# Shaping a nanobody against a Yersiniaceae membrane protein

This site on a membrane protein from Yersiniaceae poses a mixed chemical problem. Nonpolar side chains lie beside charged ones and exposed backbone groups, so a binder has to cover greasy surface while replacing the hydrogen bonds that polar atoms would otherwise make with water. The candidate is a nanobody of 118 residues. All structures and outcomes here are computed, not measured.

Target sequence: MPFFYLQIRKNHLTLKNLDSQKVVSGTANFSTERLLIGEFFIAEACLYPLVSQVLPGFINQLKRRCLRTHILIHAQEMLEGGVSQVEQRIMREFTVPSFPKGYHSLYAAPQTLSDDAVKRIILMGSETLLTAADLKI

Starting nanobody: QVQLQESGGGLVQPGGSLRLSCAASGFTSSDSITSWVRQAPGEGREWVSSIITEDGSTYYADSVKGRFTIARDNVKNTLYLLMDSLKSDDTAVYYCARKDLPRGRLSWGQGTQVTVSS

Predicted complex (target, then binder):
């Protein structure tokens, strides 16, 4: 069951498969002045093709819709004033076409996490957004 | 909704053992992550161990690996943490947590105190 690390910056997605160490990035005009994910369908379309690039080619066509996954969704920018419940919902939902059988954790902080920290956050779980102050990593 | 109740905490000497239990009641899905998380006074939450229901995979924090064992009784819907070789650094309130997949609710127990003191 693979572990994924999805980093979100303004108009930029980075996706890492922690099992294979493959990292891919994509850009699209999904951020607005006020929202990190403002253009929902643009963000969805940006993420979807990245998944095939971090999975073995023989898996992506046959098993992608049924693949159970663990995903940390990490907002790294536009954190001032906190991340609203609506924004948190959007960050989960735009990933659903790419990871329909995934279970998702949300994290907000500017710093990139180590692979071990990502796994620890995923395994601890949370319904709500986590920040560095919530955790002893 | 799922309700979780921990038991089995207490005061123990260094090198001692405890078994924590977490009983789940209410509706549960077949796919979940169930976990032990601990918190000492003045600190953030620290993940201890998890078990994934689908494939039975177990995971441990480095600080407890080799000393703690997570187990699940699917018939009783009960999660266990067997703690051996306890140290003073293991003193904390221990919570069990359950997240039903893929986007189910995360449930927490009330916690059980473990104190390791000579």
């Amino acid at each position: 069951m693979p572990f994924f690390y999805l980093q979100i910056r303004k108009n930029h997605l980075t996706l890492k498969n922690l099992d294979s160490q493959k990292v891919v990035s994509g850009t699209a005009n999904f951020s607005t002045e006020r929202l990190l994910i403002g253009e929902f369908f643009i963000a969805e379309a940006c993420l979807y093709p990245l998944v095939s690039q971090v999975l073995p080619g023989f898996i992506n066509q046959l098993k992608r819709r049924c693949l159970r996954t663990h995903i940390l969704i990490h907002a790294q920018e536009m954190l001032e004033g906190g991340v609203s419940q609506v924004e948190q919902r959007i960050m989960r939902e735009f990933t659903v076409p790419s990871f329909p059988k995934g279970y998702h954790s949300l994290y907000a902080a500017p710093q990139t996490l180590s692979d071990d920290a990502v796994k620890r956050i995923i395994l601890m779980g949370s319904e709500t957004l986590l920040t560095a102050a919530d955790l002893k990593i | 909704q799922v309700q979780l109740q921990e038991s089995g905490g207490g005061l123990v000497q260094p090198g001692g053992s405890l078994r924590l239990s977490c009983a789940a009641s209410g509706f549960t899905s077949s796919d979940s992550i169930t976990s032990w998380v601990r918190q000492a006074p003045g600190e953030g939450r620290e993940w201890v161990s998890s078990i994934i229901t689908e494939d039975g995979s177990t995971y441990y924090a480095d600080s407890v690996k080799g000393r703690f064992t997570i187990a699940r009784d699917n018939v009783k819907n009960t999660l266990y943490l067997l703690m051996d070789s306890l140290k003073s650094d293991d003193t904390a309130v221990y919570y069990c947590a359950r997240k039903d997949l893929p986007r189910g609710r995360l449930s927490w127990g009330q916690g059980t105190q473990v104190t390791v003191s000579s």

Numbering runs sequentially along each chain and follows no antibody scheme. At the start, binder framework residues Val37 and Trp47 cover a target helix bearing Leu123 and Met124, while binder Glu43, Arg45 and Glu46 meet the target around Lys136. The three binding loops, CDR1 to CDR3, supply the other contacts. Each step makes one or more swaps in the baseline, the best design so far.

## CDR3 and the target loop around Glu127

The first step, p.Leu106Gly, makes the nanobody more likely to bind, by the model, and becomes the baseline. Leucine rests against target Ser126 and Glu127. Glycine gives up that packing but keeps the backbone hydrogen bond to Glu127, while binder Tyr59 leaves target Phe3. Lost contacts do not explain a gain, though leucine may fit awkwardly here.

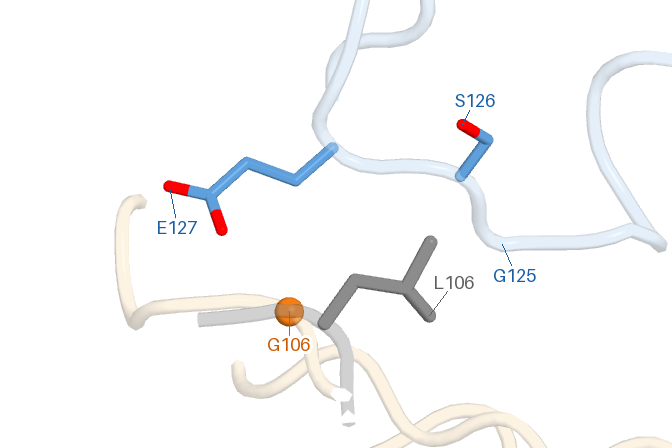
The p.Leu106Gly swap, with the old side chain in gray, the new residue in orange, and target Gly125, Ser126 and Glu127 in blue. Here and below, any dashes link polar atoms that lie close in one sampled model; the discussion ignores those that don't recur across predictions.

Next door, p.Arg105Thr leaves the predicted chance of binding about the same, and arginine stays. Either side chain only grazes target Glu127, which suggests that the positive charge contributes little here.

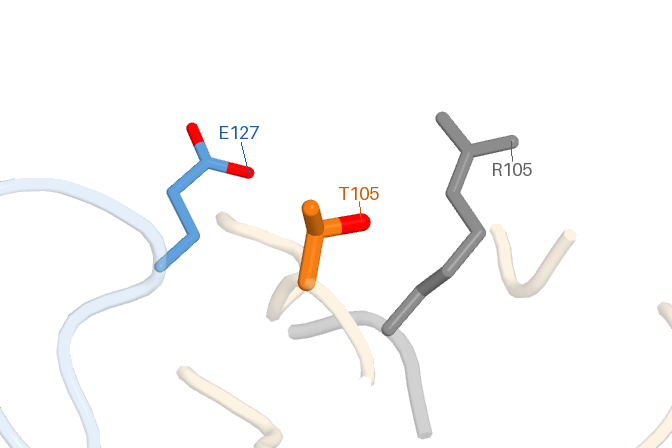
The p.Arg105Thr swap beside target Glu127.

With p.Thr53Leu + p.Lys99Ile + p.Gly106Leu, the model finds binding far less likely, and the baseline stands. Beforehand, Thr53 in CDR2 has no lasting contact, while Lys99 in CDR3 hydrogen-bonds to the backbone of target His104 and touches Gly125. Isoleucine's side chain cannot make that bond, but the variant has no reliable predicted placement, and no single swap can be blamed.

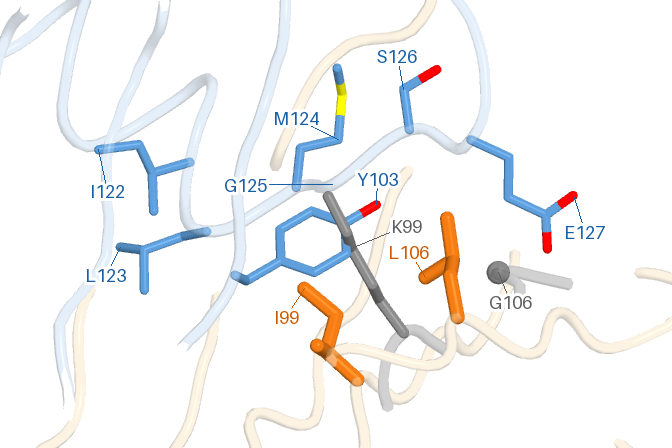
The p.Lys99Ile + p.Gly106Leu swaps with target Tyr103 and the stretch from Ile122 to Glu127.

## The flanks at target Arg68 and Ser126

In CDR2, p.Glu54Gln gives a design about as likely to bind, by the model, and is not kept. A salt bridge to target Arg68 becomes a hydrogen bond, with packing preserved. A neutral polar partner apparently serves as well as a charged one here.

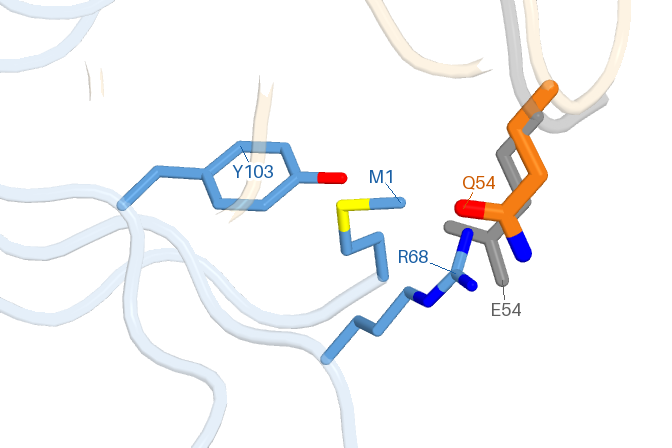
The p.Glu54Gln swap near target Met1, Arg68 and Tyr103.

Back in CDR3, p.Gly106Phe raises the predicted likelihood of binding and is carried forward. Glycine's backbone hydrogen bond gives way to packing across target Gly125, Ser126 and Glu127. Elsewhere, binder Asp31 settles against target Arg68, and binder Lys99 loses touch with target Gly125. Since glycine outperforms leucine, bulk alone is an unlikely explanation; a flat ring may suit this loop better than a branched chain.

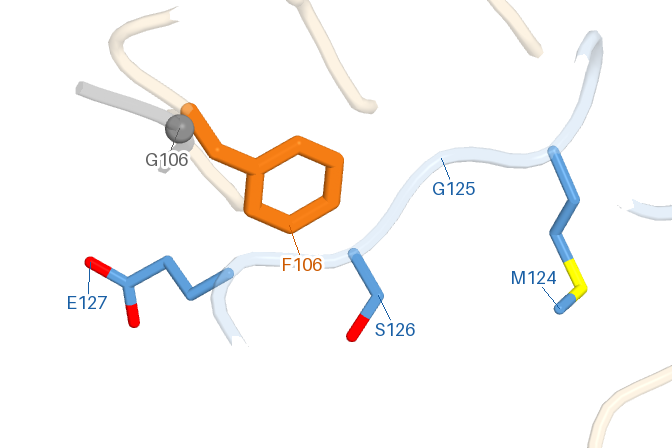
The p.Gly106Phe swap alongside target Met124, Gly125, Ser126 and Glu127.

## Around target Leu123 and Met124

The CDR1 swap p.Ser35Ile leaves the nanobody much less likely to bind, by the model, so serine remains. Ser35 hydrogen-bonds to the backbone of target Leu123, whereas the isoleucine variant cannot be placed with confidence. A larger, nonpolar side chain probably crowds that backbone and deprives it of a partner.

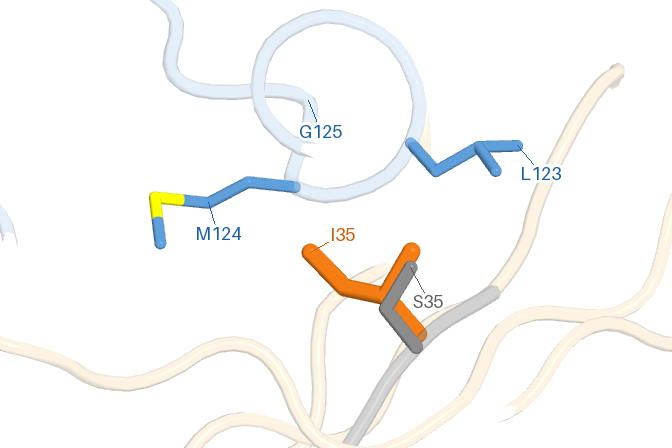
The p.Ser35Ile swap facing target Leu123, Met124 and Gly125.

After p.Ser50Asp in CDR2, predicted binding is far less likely, and the swap is dropped. Ser50 both touches target Leu123 and hydrogen-bonds to its backbone; with aspartate, no dependable complex emerges. A carboxylate is costly to bury and cannot donate a hydrogen bond as a hydroxyl can, which may account for the loss.

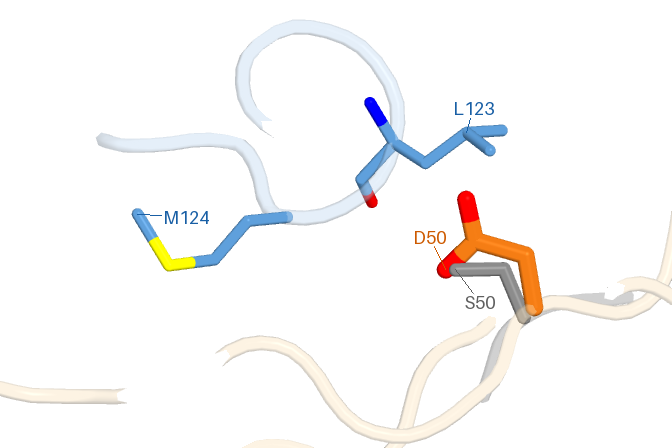
The p.Ser50Asp variant laid onto the earlier design's pose, with target Leu123 and Met124.

At the base of CDR3, p.Ala97Arg makes binding much less likely in the model, and alanine is retained. Alanine just brushes target Met124. Arginine also reaches Gly125 and Ser126, but only lightly, so it plausibly brings bulk and charge into the interface without a compensating salt bridge.

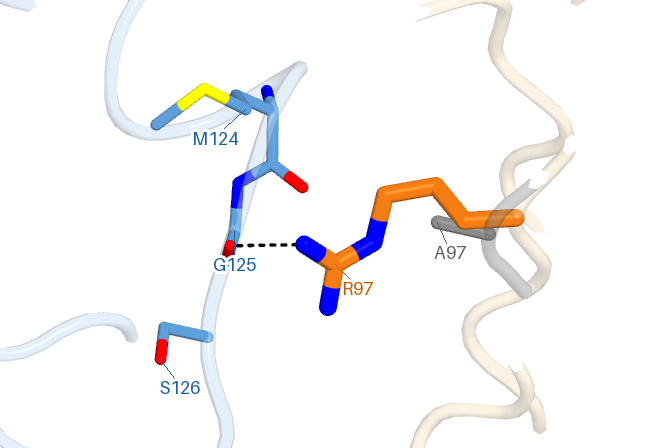
The p.Ala97Arg swap near target Met124, Gly125 and Ser126.

## Between target Tyr103 and Gly125

A design carrying p.Lys99Gln in CDR3 is more likely to bind, by the model, and takes over as the baseline. Lysine's hydrogen bond to the backbone of target His104 is replaced by one to the backbone of Ile122, and glutamine nestles against target Tyr103 and Gly125. Binder Arg45 also gains contact with target Met124. The neutral amide may satisfy the backbone at a lower cost of burial than a charged amine.

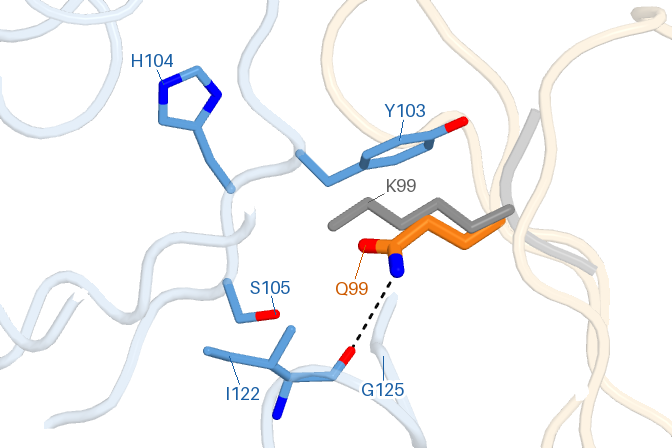
The p.Lys99Gln swap among target Tyr103, His104, Ile122 and Gly125.

Returning to leucine with p.Phe106Leu sharply lowers the modelled likelihood of binding, so phenylalanine stays. Leucine recovers the backbone hydrogen bond to target Glu127 and still touches Ser126 and Glu127, but it no longer covers Gly125. Binder Arg45 also loses target Met124. The ring's broader coverage seems to matter more than the hydrogen bond.

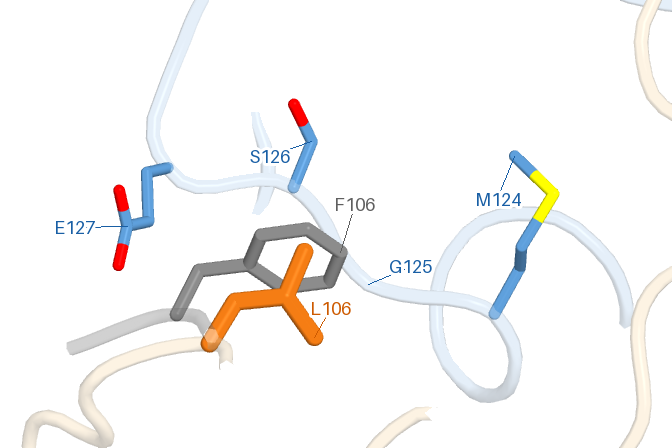
The p.Phe106Leu swap against the target stretch from Met124 to Glu127.

The combination p.Ser32Leu + p.Leu101His + p.Phe106Ser is far less likely to bind, by the model, and is set aside. In CDR1, Leu32 trades a backbone hydrogen bond to target Tyr103 for packing. In CDR3, His101 only skims that tyrosine, and Ser106 scarcely reaches the loop that phenylalanine covers. Binder Pro102 gains contact with target Tyr103 and binder Arg105 forms a salt bridge with target Glu127, but binder Asp31, Ile33 and Arg45 each lose packing. Removing the ring is a plausible contributor, although this step cannot isolate it.

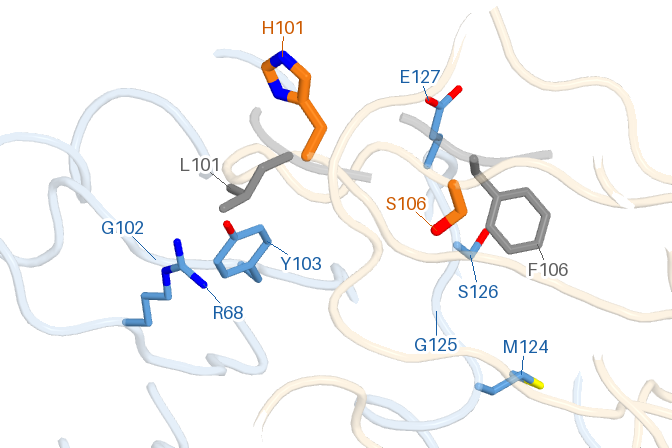
The p.Leu101His + p.Phe106Ser swaps with target Arg68, Tyr103, Gly125, Ser126 and Glu127.

## The binder loops facing target Leu123 and Tyr103

With p.Ser50Phe in CDR2, binding becomes much less likely in the prediction, and the baseline is unchanged. The hydroxyl that bonds to the backbone of target Leu123 is gone, and the complex is too uncertain to interpret. Both a charged and an aromatic replacement fare badly, suggesting a need for something small, neutral and polar.

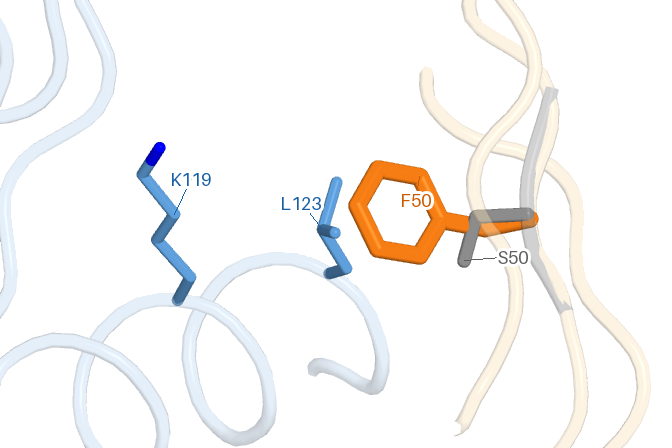
The p.Ser50Phe variant laid onto the earlier design's pose, near target Lys119 and Leu123.

The model rates p.Ser32Ala in CDR1 about as likely to bind as the baseline, which keeps its serine. The backbone hydrogen bond to target Tyr103 disappears, as does binder Ile33's contact with that residue. Neither appears essential.

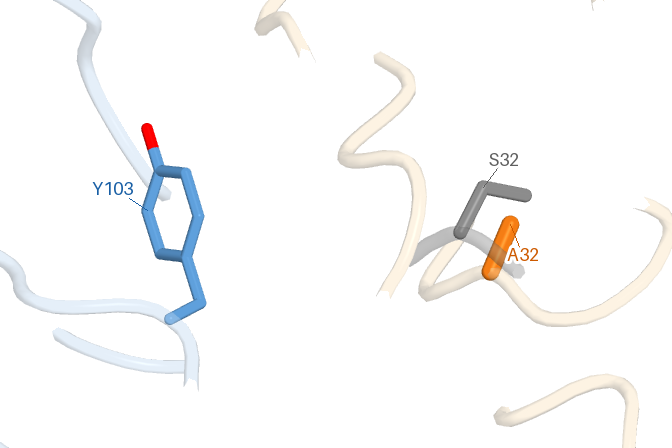
The p.Ser32Ala swap beside target Tyr103.

In CDR3, p.Gln99Tyr makes the design far less likely to bind, by the model, and is discarded. Glutamine fits against target Tyr103 and Gly125 while bonding to the Ile122 backbone. The tyrosine variant has no trustworthy arrangement to inspect, but a rigid ring may be too wide for a space that admits flexible lysine or glutamine.

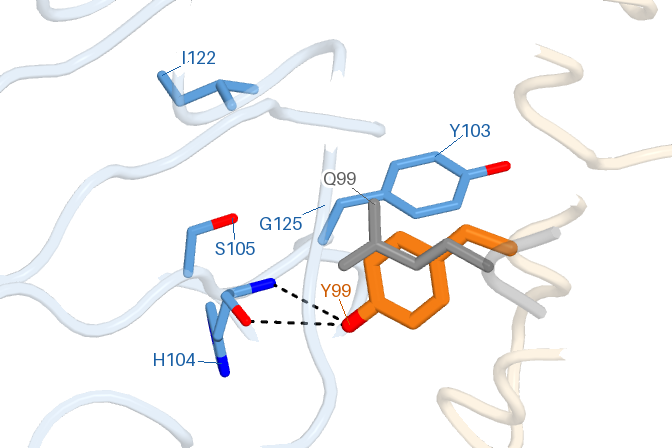
The p.Gln99Tyr swap among target Tyr103, His104, Ile122 and Gly125.

## CDR1 and CDR3 near target Arg68

Together, p.Thr34Met + p.Pro102Glu + p.Gly104Ala make predicted binding more likely, and all enter the baseline. None of the old residues holds a steady contact, nor does Met34 in CDR1. In CDR3, Glu102 forms a salt bridge with target Arg68, and Ala104 lightly meets target Gly102 and Tyr103. Binder Leu101 moves from target Tyr103 to His70 and makes a backbone-to-backbone hydrogen bond with target Gly102. Binder Phe106 picks up target Tyr103, while binder Ile33 and Arg45 lose some packing. Charge pairing and a rearranged loop could both help, but the credit belongs to the set.

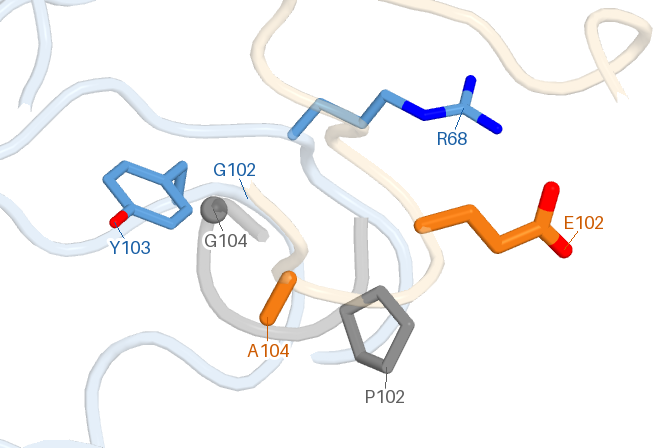
The p.Pro102Glu + p.Gly104Ala swaps with target Arg68, Gly102 and Tyr103.

The step p.Asp31Met + p.Ala97Glu + p.Asp100Pro yields a nanobody much less likely to bind, by the model, and is not adopted. In the baseline, binder Asp31 forms a salt bridge with target Arg68, while binder Ala97 and Asp100 graze target Met124 and Tyr103, respectively. The variant finds no convincing position on the target. A lost charge pair, a buried carboxylate or a proline-constrained CDR3 could each contribute.

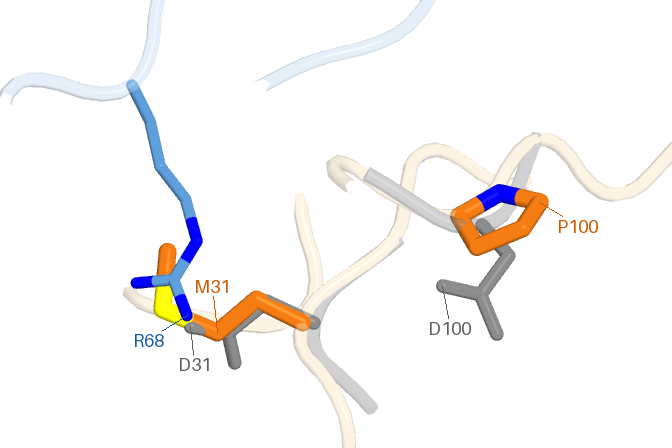
The p.Asp31Met + p.Asp100Pro swaps, with the variant laid onto the earlier design's pose beside target Arg68.

## What the target asks of a binder

The best design overall carries p.Thr34Met + p.Lys99Gln + p.Pro102Glu + p.Gly104Ala + p.Leu106Phe. By the model, it is far more likely to bind than the starting nanobody, and its interface is predicted with confidence.

Final nanobody: QVQLQESGGGLVQPGGSLRLSCAASGFTSSDSIMSWVRQAPGEGREWVSSIITEDGSTYYADSVKGRFTIARDNVKNTLYLLMDSLKSDDTAVYYCARQDLERARFSWGQGTQVTVSS

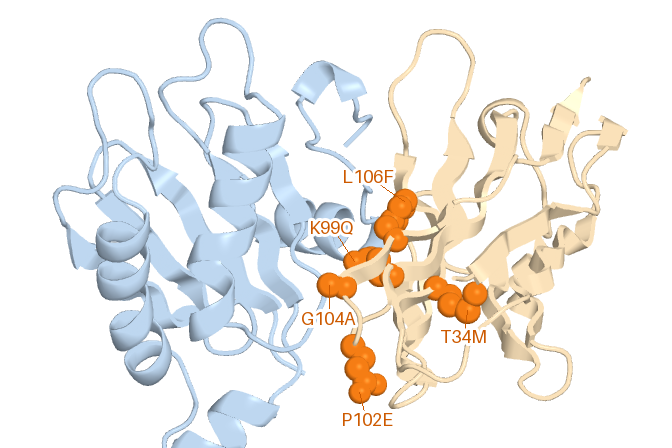
The whole final complex, with the target in pale blue, the binder in pale orange, and side chains that differ from the start as orange spheres.

The predictions favor neutral hydrogen-bonding side chains against the backbone of target Ile122 and Leu123: small serines at binder positions 35 and 50, and glutamine at 99. They also favor a flat aromatic ring at binder position 106, spanning target Tyr103 and Gly125 to Glu127.

Around this center, acidic binder residues Asp31 and Glu102 pair with target Arg68, though neither is tested alone. Binder Val37 and Trp47 give the target helix nonpolar cover, and binder Glu43, Arg45 and Glu46 hold target Lys136; these framework positions are never varied.

The predictions are largely indifferent to the single swaps tried at binder positions 32, 54 and 105. They argue against nonpolar bulk at 35, charge or a ring at 50, a long charged side chain at 97, tyrosine at 99 and leucine at 106.